# Side-chain changes in a minibinder for SETD7

The target is the SET domain of histone-lysine N-methyltransferase SETD7 from *Halocynthia roretzi*.

Target sequence: ELVYAAPSKIPNAGEGLYAKCDVDQDTVMAFYNGVRLKQDEVENRDWSQNSNTISLTDDIAIDVPEEYVSTDNYCASLGHKVNHSFDPNCRYDIYQHPRFGFIKCVRTIRGVSEGDELTVHYT

Starting binder sequence: GFELVRRYLRRKGYSDRVVDLGQRVVREQNEEALEAFLVAVGEESEVSASFEKHLTIMLAYADQGRDYLPNQ

Predicted complex (target, then binder):
Amino acid sequence: ELVYAAPSKIPNAGEGLYAKCDVDQDTVMAFYNGVRLKQDEVENRDWSQNSNTISLTDDIAIDVPEEYVSTDNYCASLGHKVNHSFDPNCRYDIYQHPRFGFIKCVRTIRGVSEGDELTVHYT
Amino acid sequence: GFELVRRYLRRKGYSDRVVDLGQRVVREQNEEALEAFLVAVGEESEVSASFEKHLTIMLAYADQGRDYLPNQ
Repeated sequence: ELVYAAPSKIPNAGEGLYAKCDVDQDTVMAFYNGVRLKQDEVENRDWSQNSNTISLTDDIAIDVPEEYVSTDNYCASLGHKVNHSFDPNCRYDIYQHPRFGFIKCVRTIRGVSEGDELTVHYT
Repeated sequence: GFELVRRYLRRKGYSDRVVDLGQRVVREQNEEALEAFLVAVGEESEVSASFEKHLTIMLAYADQGRDYLPNQ
């Protein structure tokens, strides 16, 4: 386990995800998995339902069910806890998981030190 | 885009200070600007982590010339 959840350094963001140790660029730090939805369904519903929804393909999104957002029971998929930065140290990336199939992951785009908050650009 | 964001923020009742800080986020695209904006929003309203995320997405989209508003 390379990450831990703790209060974010970003005001009002709730929890963020942090590095447990120093890691090199291109390290997979977390997985982003959930229920698959069609992109049309995501686009046609209220933004409030899409707080933890991410694109997987042009046609499919991954959504973290509301009952799993705040619980460690979804700990195999902590990617939804990563907050936004305009100068991020990570990116979302496609990952072929041996158990979950095609999902997204959080992967470092530069070296990251122990205790750094992991961030991505949300778009 | 920022005009739609400005109208959104004013419709939600935020002050001109919050609106100006939002414009700064779009202009400067850095963590300092975003932090200042989020602090100001939190001083004027209760902000859940979910609402913070949607405000951040709105500003990130406006930066890229895309018009995404919460509840649109």

All structures here come from a model, and all effects on binding are predicted from them, not measured.

## Variant 1

The starting binder is the first parent, and it has no reliable pose from which to read contacts. What does E to D at position 35, in its third helix, do?

The variant ranks worse and is set aside. The shorter side chain keeps its charge, but the pose remains uncertain, so no contact explains the drop.

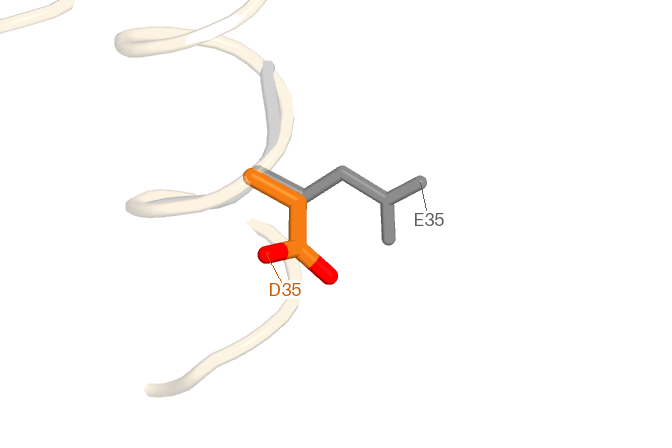
E to D at position 35, with the parent laid onto the variant's pose, the old side chain gray and the new one orange; target residues, otherwise blue, are too distant to appear. Dashes in these pictures mark polar contacts in a single prediction; the text counts only contacts that most of the models share.

## Variant 2

The binder's H54, in helix 4, has no assignable partners. How does H to W at position 54 fare?

The predicted effect is about neutral, and the parent stays. The larger ring leaves the binder's placement unresolved.

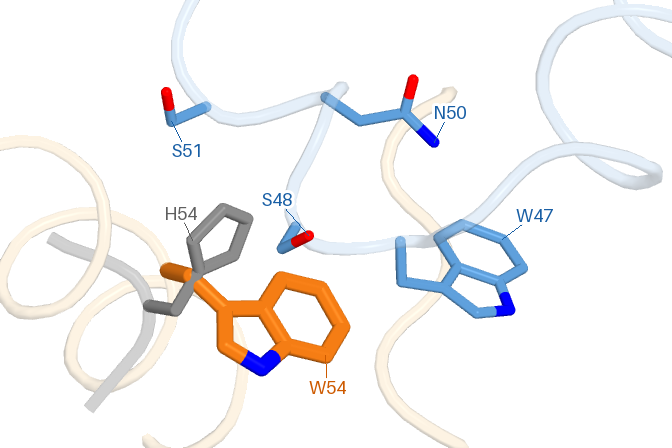
H to W at position 54, with target W47, S48, N50 and S51.

## Variant 3

What follows from L to K at position 34 plus L to F at position 38, two helix 3 sites whose contacts are unknown?

This is a poorer predicted binder, still without a dependable pose. The added charge and the added ring cannot be judged separately, and neither is kept.

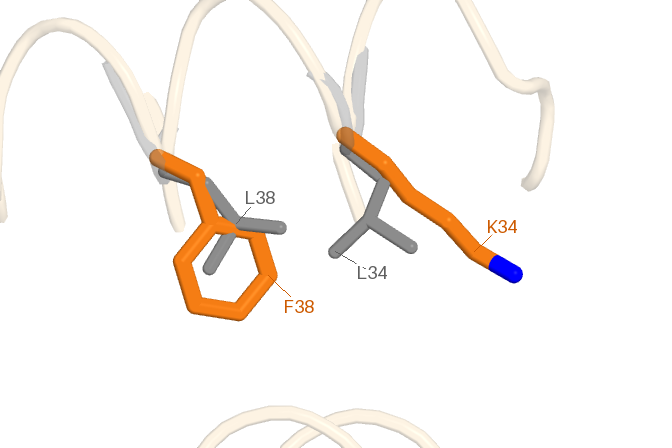
L to K at position 34 and L to F at position 38, with the parent laid onto the variant's pose and no target residue in range.

## Variant 4

Neither L38 in helix 3 nor P70 in the binder's tail loop has defined contacts. What about L to Y at position 38 with P to I at position 70?

The pair is predicted to weaken binding and is dropped. No trustworthy pose emerges to suggest why.

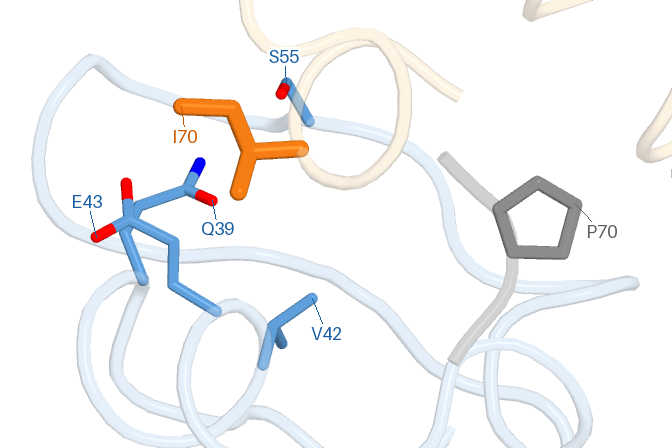
P to I at position 70, with target Q39, V42, E43 and S55 and the parent laid onto the variant's pose.

## Variant 5

Q29 lies in a binder loop, its partners undetermined. How does Q to Y at position 29 compare with the parent?

The predicted effect is negative, so glutamine stays. The docking remains too uncertain to supply a reason.

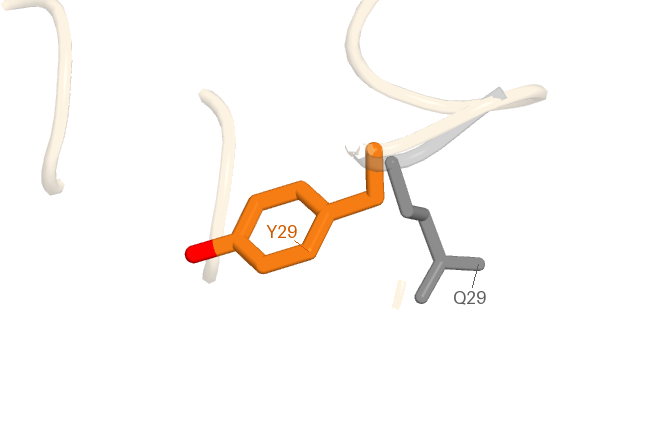
Q to Y at position 29, with the parent laid onto the variant's pose and no target residue near enough to draw.

## Variant 6

The binder's E31 begins helix 3 and has no defined partners. What does E to D at position 31 do?

The variant is expected to be a far stronger binder and becomes the parent. It adopts a well-defined pose, in which D31 rests against target S85 and hydrogen-bonds to it and to the backbone of target F86. Both acids carry the same charge, so reach probably matters: one fewer methylene may place the carboxylate where this loop can donate hydrogen bonds, with less flexibility to lose.

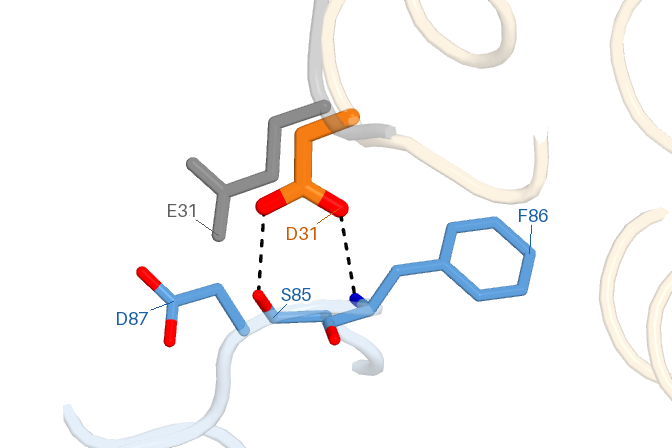
E to D at position 31, with target S85, F86 and D87.

## Variant 7

G42, in the binder's helix 3, only grazes target N12. What is the effect of G to Q at position 42?

The variant ranks worse, and glycine stays. Q42 merely brushes target P11 and N12. Binder E52 gains a hydrogen bond to N12, but binder L38 loses its backbone bond to that residue, and binder V39 and V47 lose contact with P11 and N12, respectively. The added bulk may unsettle the fit around this target loop.

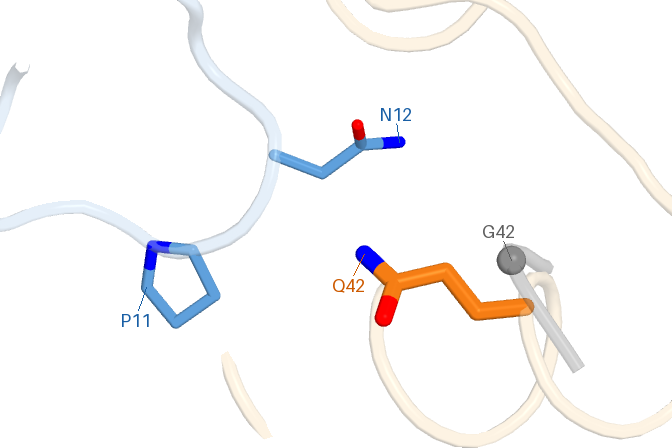
G to Q at position 42, with target P11 and N12.

## Variant 8

The backbone of binder L38 hydrogen-bonds to target N12. Binder H54 lies against target W47, N50 and S51, bonding to S51 and the W47 backbone. What happens with L to Q at position 38 and H to D at position 54?

The result is a far poorer predicted binder that can no longer be placed reliably, and it is discarded. Losing a nonpolar side chain or putting a charge beside W47 could be responsible, but the pair does not separate them.

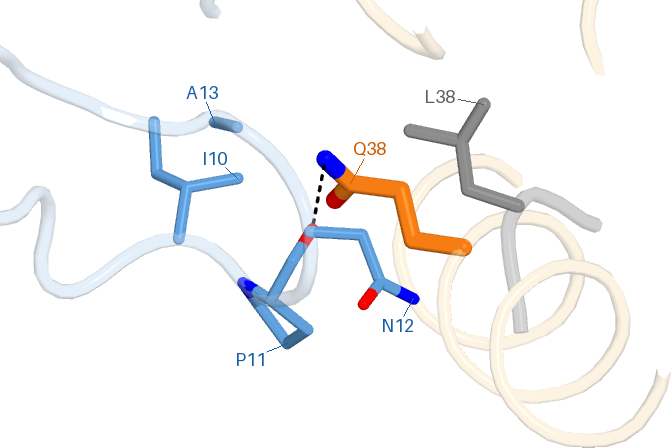
L to Q at position 38, with target I10, P11, N12 and A13.

## Variant 9

N30, in a binder loop, makes glancing contact with target F86. How does N to T at position 30 rank?

It ranks about the same and is not adopted. T30 is just as peripheral to F86, which may explain the indifference, although binder A49 loses contact with target A13.

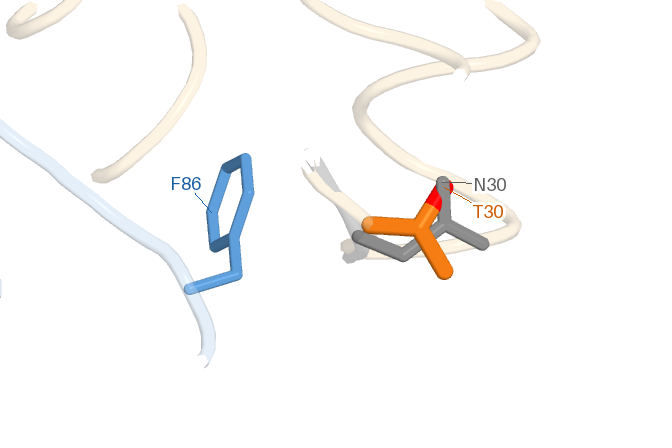
N to T at position 30, with target F86.

## Variant 10

Binder H54 touches target W47, N50 and S51, with hydrogen bonds to S51 and the W47 backbone. What does H to Y at position 54 do?

Predicted binding is essentially unchanged, and the parent stays. Y54 keeps only the packing against W47. Binder A49 leaves target A13, while binder Y61 gains a hydrogen bond to the backbone of target T123. Either that gain compensates, or the histidine's bonds contribute little.

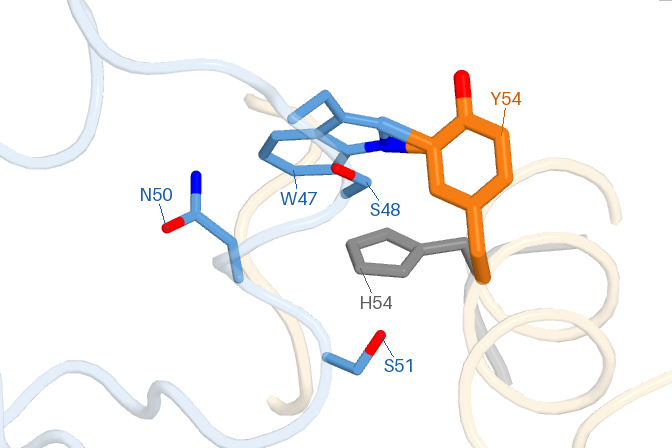
H to Y at position 54, with target W47, S48, N50 and S51.

## Variant 11

Binder E35 rests on target P11, and binder H54 meets target W47, N50 and S51. What follows from E to D at position 35 with H to N at position 54?

The pair is predicted to strengthen binding, and both changes enter the parent. D35 still meets P11, and N54 lies against W47 and S51 without the histidine's hydrogen bonds. Binder Y8 gains contact with W47, while binder S50 and K53 lose hydrogen bonds to target S51, and binder A49 leaves target A13.

The smaller residue at 54 may let the binder settle differently around W47, but neither change can take the credit. D35 alone ranks worse in variant 1, though in a parent lacking a settled pose.

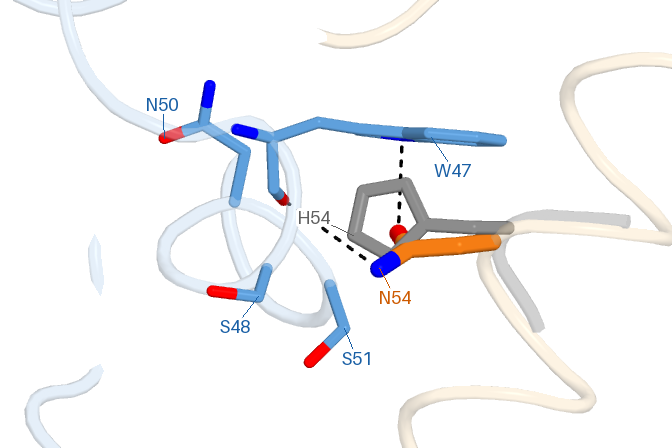
H to N at position 54, with target W47, S48, N50 and S51.

## Variant 12

Binder D31 hydrogen-bonds to target S85 and the F86 backbone, and binder P70 lies against target W47. How do D to H at position 31 and P to V at position 70 fare together?

The predicted effect is strongly negative, the pose becomes uncertain, and the parent stays. Given variant 6, losing the aspartate is a plausible cause, though the valine may contribute.

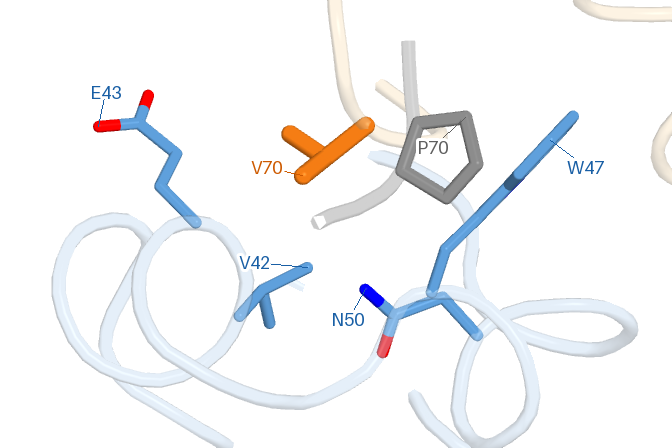
P to V at position 70, laid onto the parent's pose, with target V42, E43, W47 and N50.

## Variant 13

A60, in the binder's helix 4, scarcely reaches target H84, H121 and T123. What does A to L at position 60 do?

The variant is a better predicted binder and becomes the parent. L60 fits against those residues and target F86, probably filling space that alanine leaves empty. Elsewhere, binder D31 gains packing with F86, binder F51 meets target W47, and the backbone of binder N71 bonds to target D46. Binder Q64 loses its packing against T123.

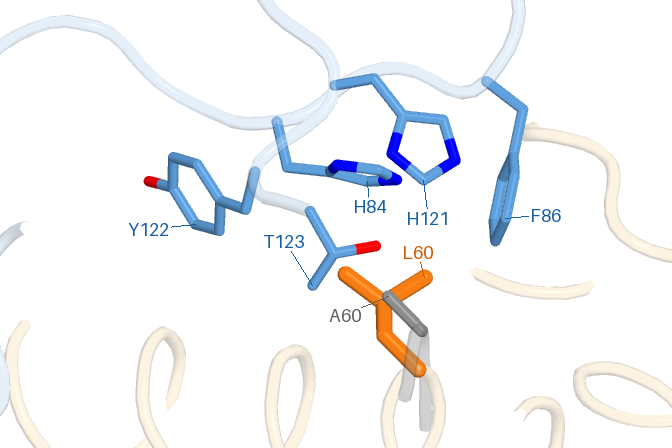
A to L at position 60, with target H84, F86, H121, Y122 and T123.

## Variant 14

In this parent, N54 touches target W47 and S51 and also hydrogen-bonds to the W47 backbone, while L69 in the binder's tail skims W47. What about N to M at position 54 with L to H at position 69?

The variant is expected to be a much weaker binder and is dropped; its pose is unreliable. Methionine cannot replace asparagine's hydrogen bond, but variant 10 tolerates losing such a bond, so that alone is an unconvincing explanation. Either change could be involved.

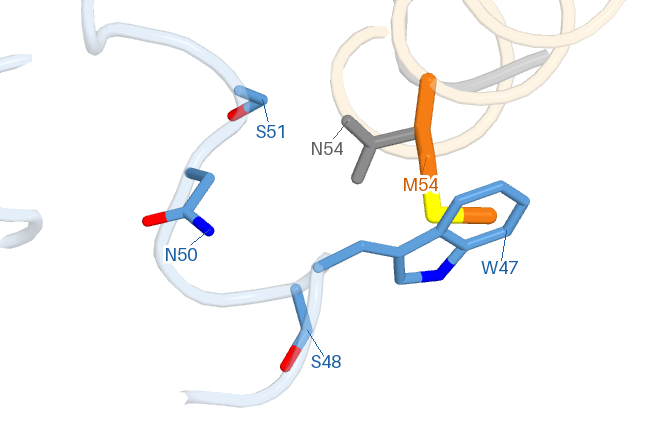
N to M at position 54, laid onto the parent's pose, with target W47, S48, N50 and S51.

## Variant 15

Binder P70 sits against target W47. What is the effect of P to R at position 70?

The variant ranks far worse, with no dependable pose, so proline stays. Proline restricts the backbone and offers a compact ring to tryptophan's flat face. A flexible, charged arginine probably gives up both advantages.

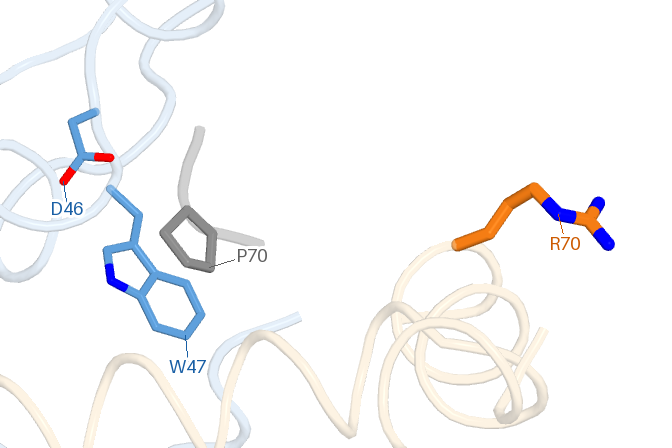
P to R at position 70, laid onto the parent's pose, with target D46 and W47.

## Variant 16

N71, in the binder's tail, hydrogen-bonds through its backbone to target D46. How does N to Y at position 71 fare?

It ranks about level with the parent and is not kept. Y71 hydrogen-bonds to target Q39 and lies against Q39, V42, E43 and T53. Binder Q72 gains contacts with target T53 and I54, and binder L60 with target Y122. However, the D46 bond goes, and target W47 loses its packing with binder F51 and Y68 and its bond to binder N54. The gains and losses appear to cancel.

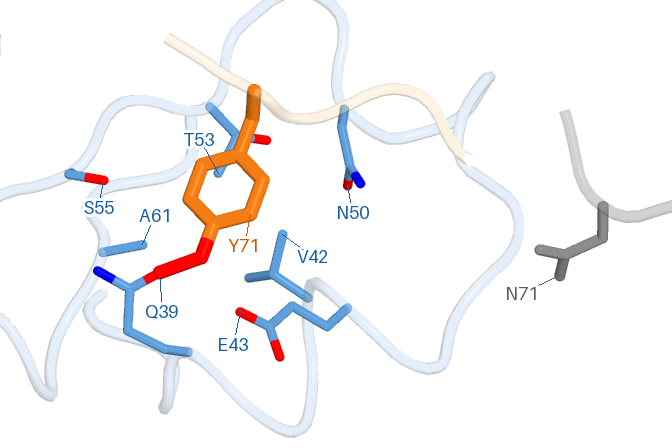
N to Y at position 71, with the parent laid onto the variant's pose and target residues including Q39, V42, E43 and T53.

## Variant 17

Binder N30 brushes target F86, while binder D31 touches and hydrogen-bonds to target S85 and F86. What follows from N to W at position 30 with D to R at position 31?

The pair is predicted to weaken binding greatly and is discarded. The binder's placement becomes uncertain. Arginine reverses the charge and cannot accept hydrogen bonds as aspartate does, a likely cause, though the bulky tryptophan may also matter.

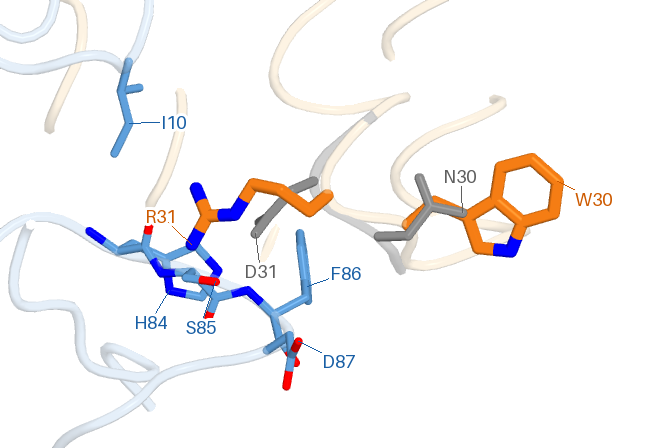
N to W at position 30 and D to R at position 31, laid onto the parent's pose, with target I10, H84, S85, F86 and D87.

## Variant 18

In helix 4, binder E52 rests on target N12 and A13, while binder N54 touches target W47 and S51 and bonds to the W47 backbone. How do E to R at position 52 and N to W at position 54 fare?

The predicted effect is negative, and the parent stays. R52 keeps the packing and adds a hydrogen bond to the N12 backbone. W54 keeps the W47 interactions and trades S51 for target S48. Yet binder Y8, L38 and V47 lose their packing with target W47, P11 and N12, respectively. One or both larger side chains may be displacing neighboring contacts.

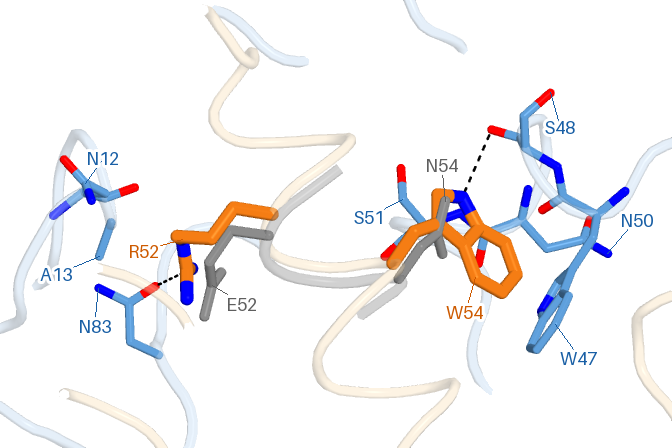
E to R at position 52 and N to W at position 54, with target residues including N12, A13, W47, S48 and S51.

## What the predictions favor

The best design is variant 13, which ranks far better than the start. It carries E to D at position 31, E to D at position 35, H to N at position 54 and A to L at position 60.

Final binder sequence: GFELVRRYLRRKGYSDRVVDLGQRVVREQNDEALDAFLVAVGEESEVSASFEKNLTIMLLYADQGRDYLPNQ

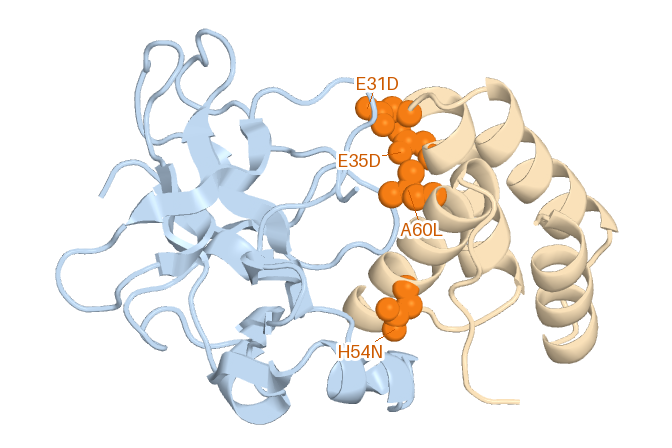
The final complex, with the target pale blue, the binder pale orange and the side chains that differ from the start as orange spheres.

The clearest predicted preference is for aspartate at binder position 31, a short hydrogen-bond acceptor facing target S85 and the F86 backbone. Nearby, the predictions favor leucine over alanine at position 60, among target H84, F86, H121 and T123. Binder V25, Q29 and L34 also surround F86, while binder T56, I57, Y61 and Q64 cover target Y122 and T123.

Target W47 is modelled among largely aromatic and nonpolar binder residues: Y8, F51, M58, Y68 and P70. Proline at 70 is strongly favored over arginine. Asparagine at binder position 54 is favored together with aspartate at 35, although the variants give no simple size or hydrogen-bond rule for 54. At the target's P11 to A13 loop, the predictions favor preserving the close fit of binder L38, V39 and V47, with glycine rather than glutamine at 42.

The predictions argue against replacing the binder's D31 or P70, and against bulk that gains new contacts at the expense of existing ones around target W47, P11 and N12.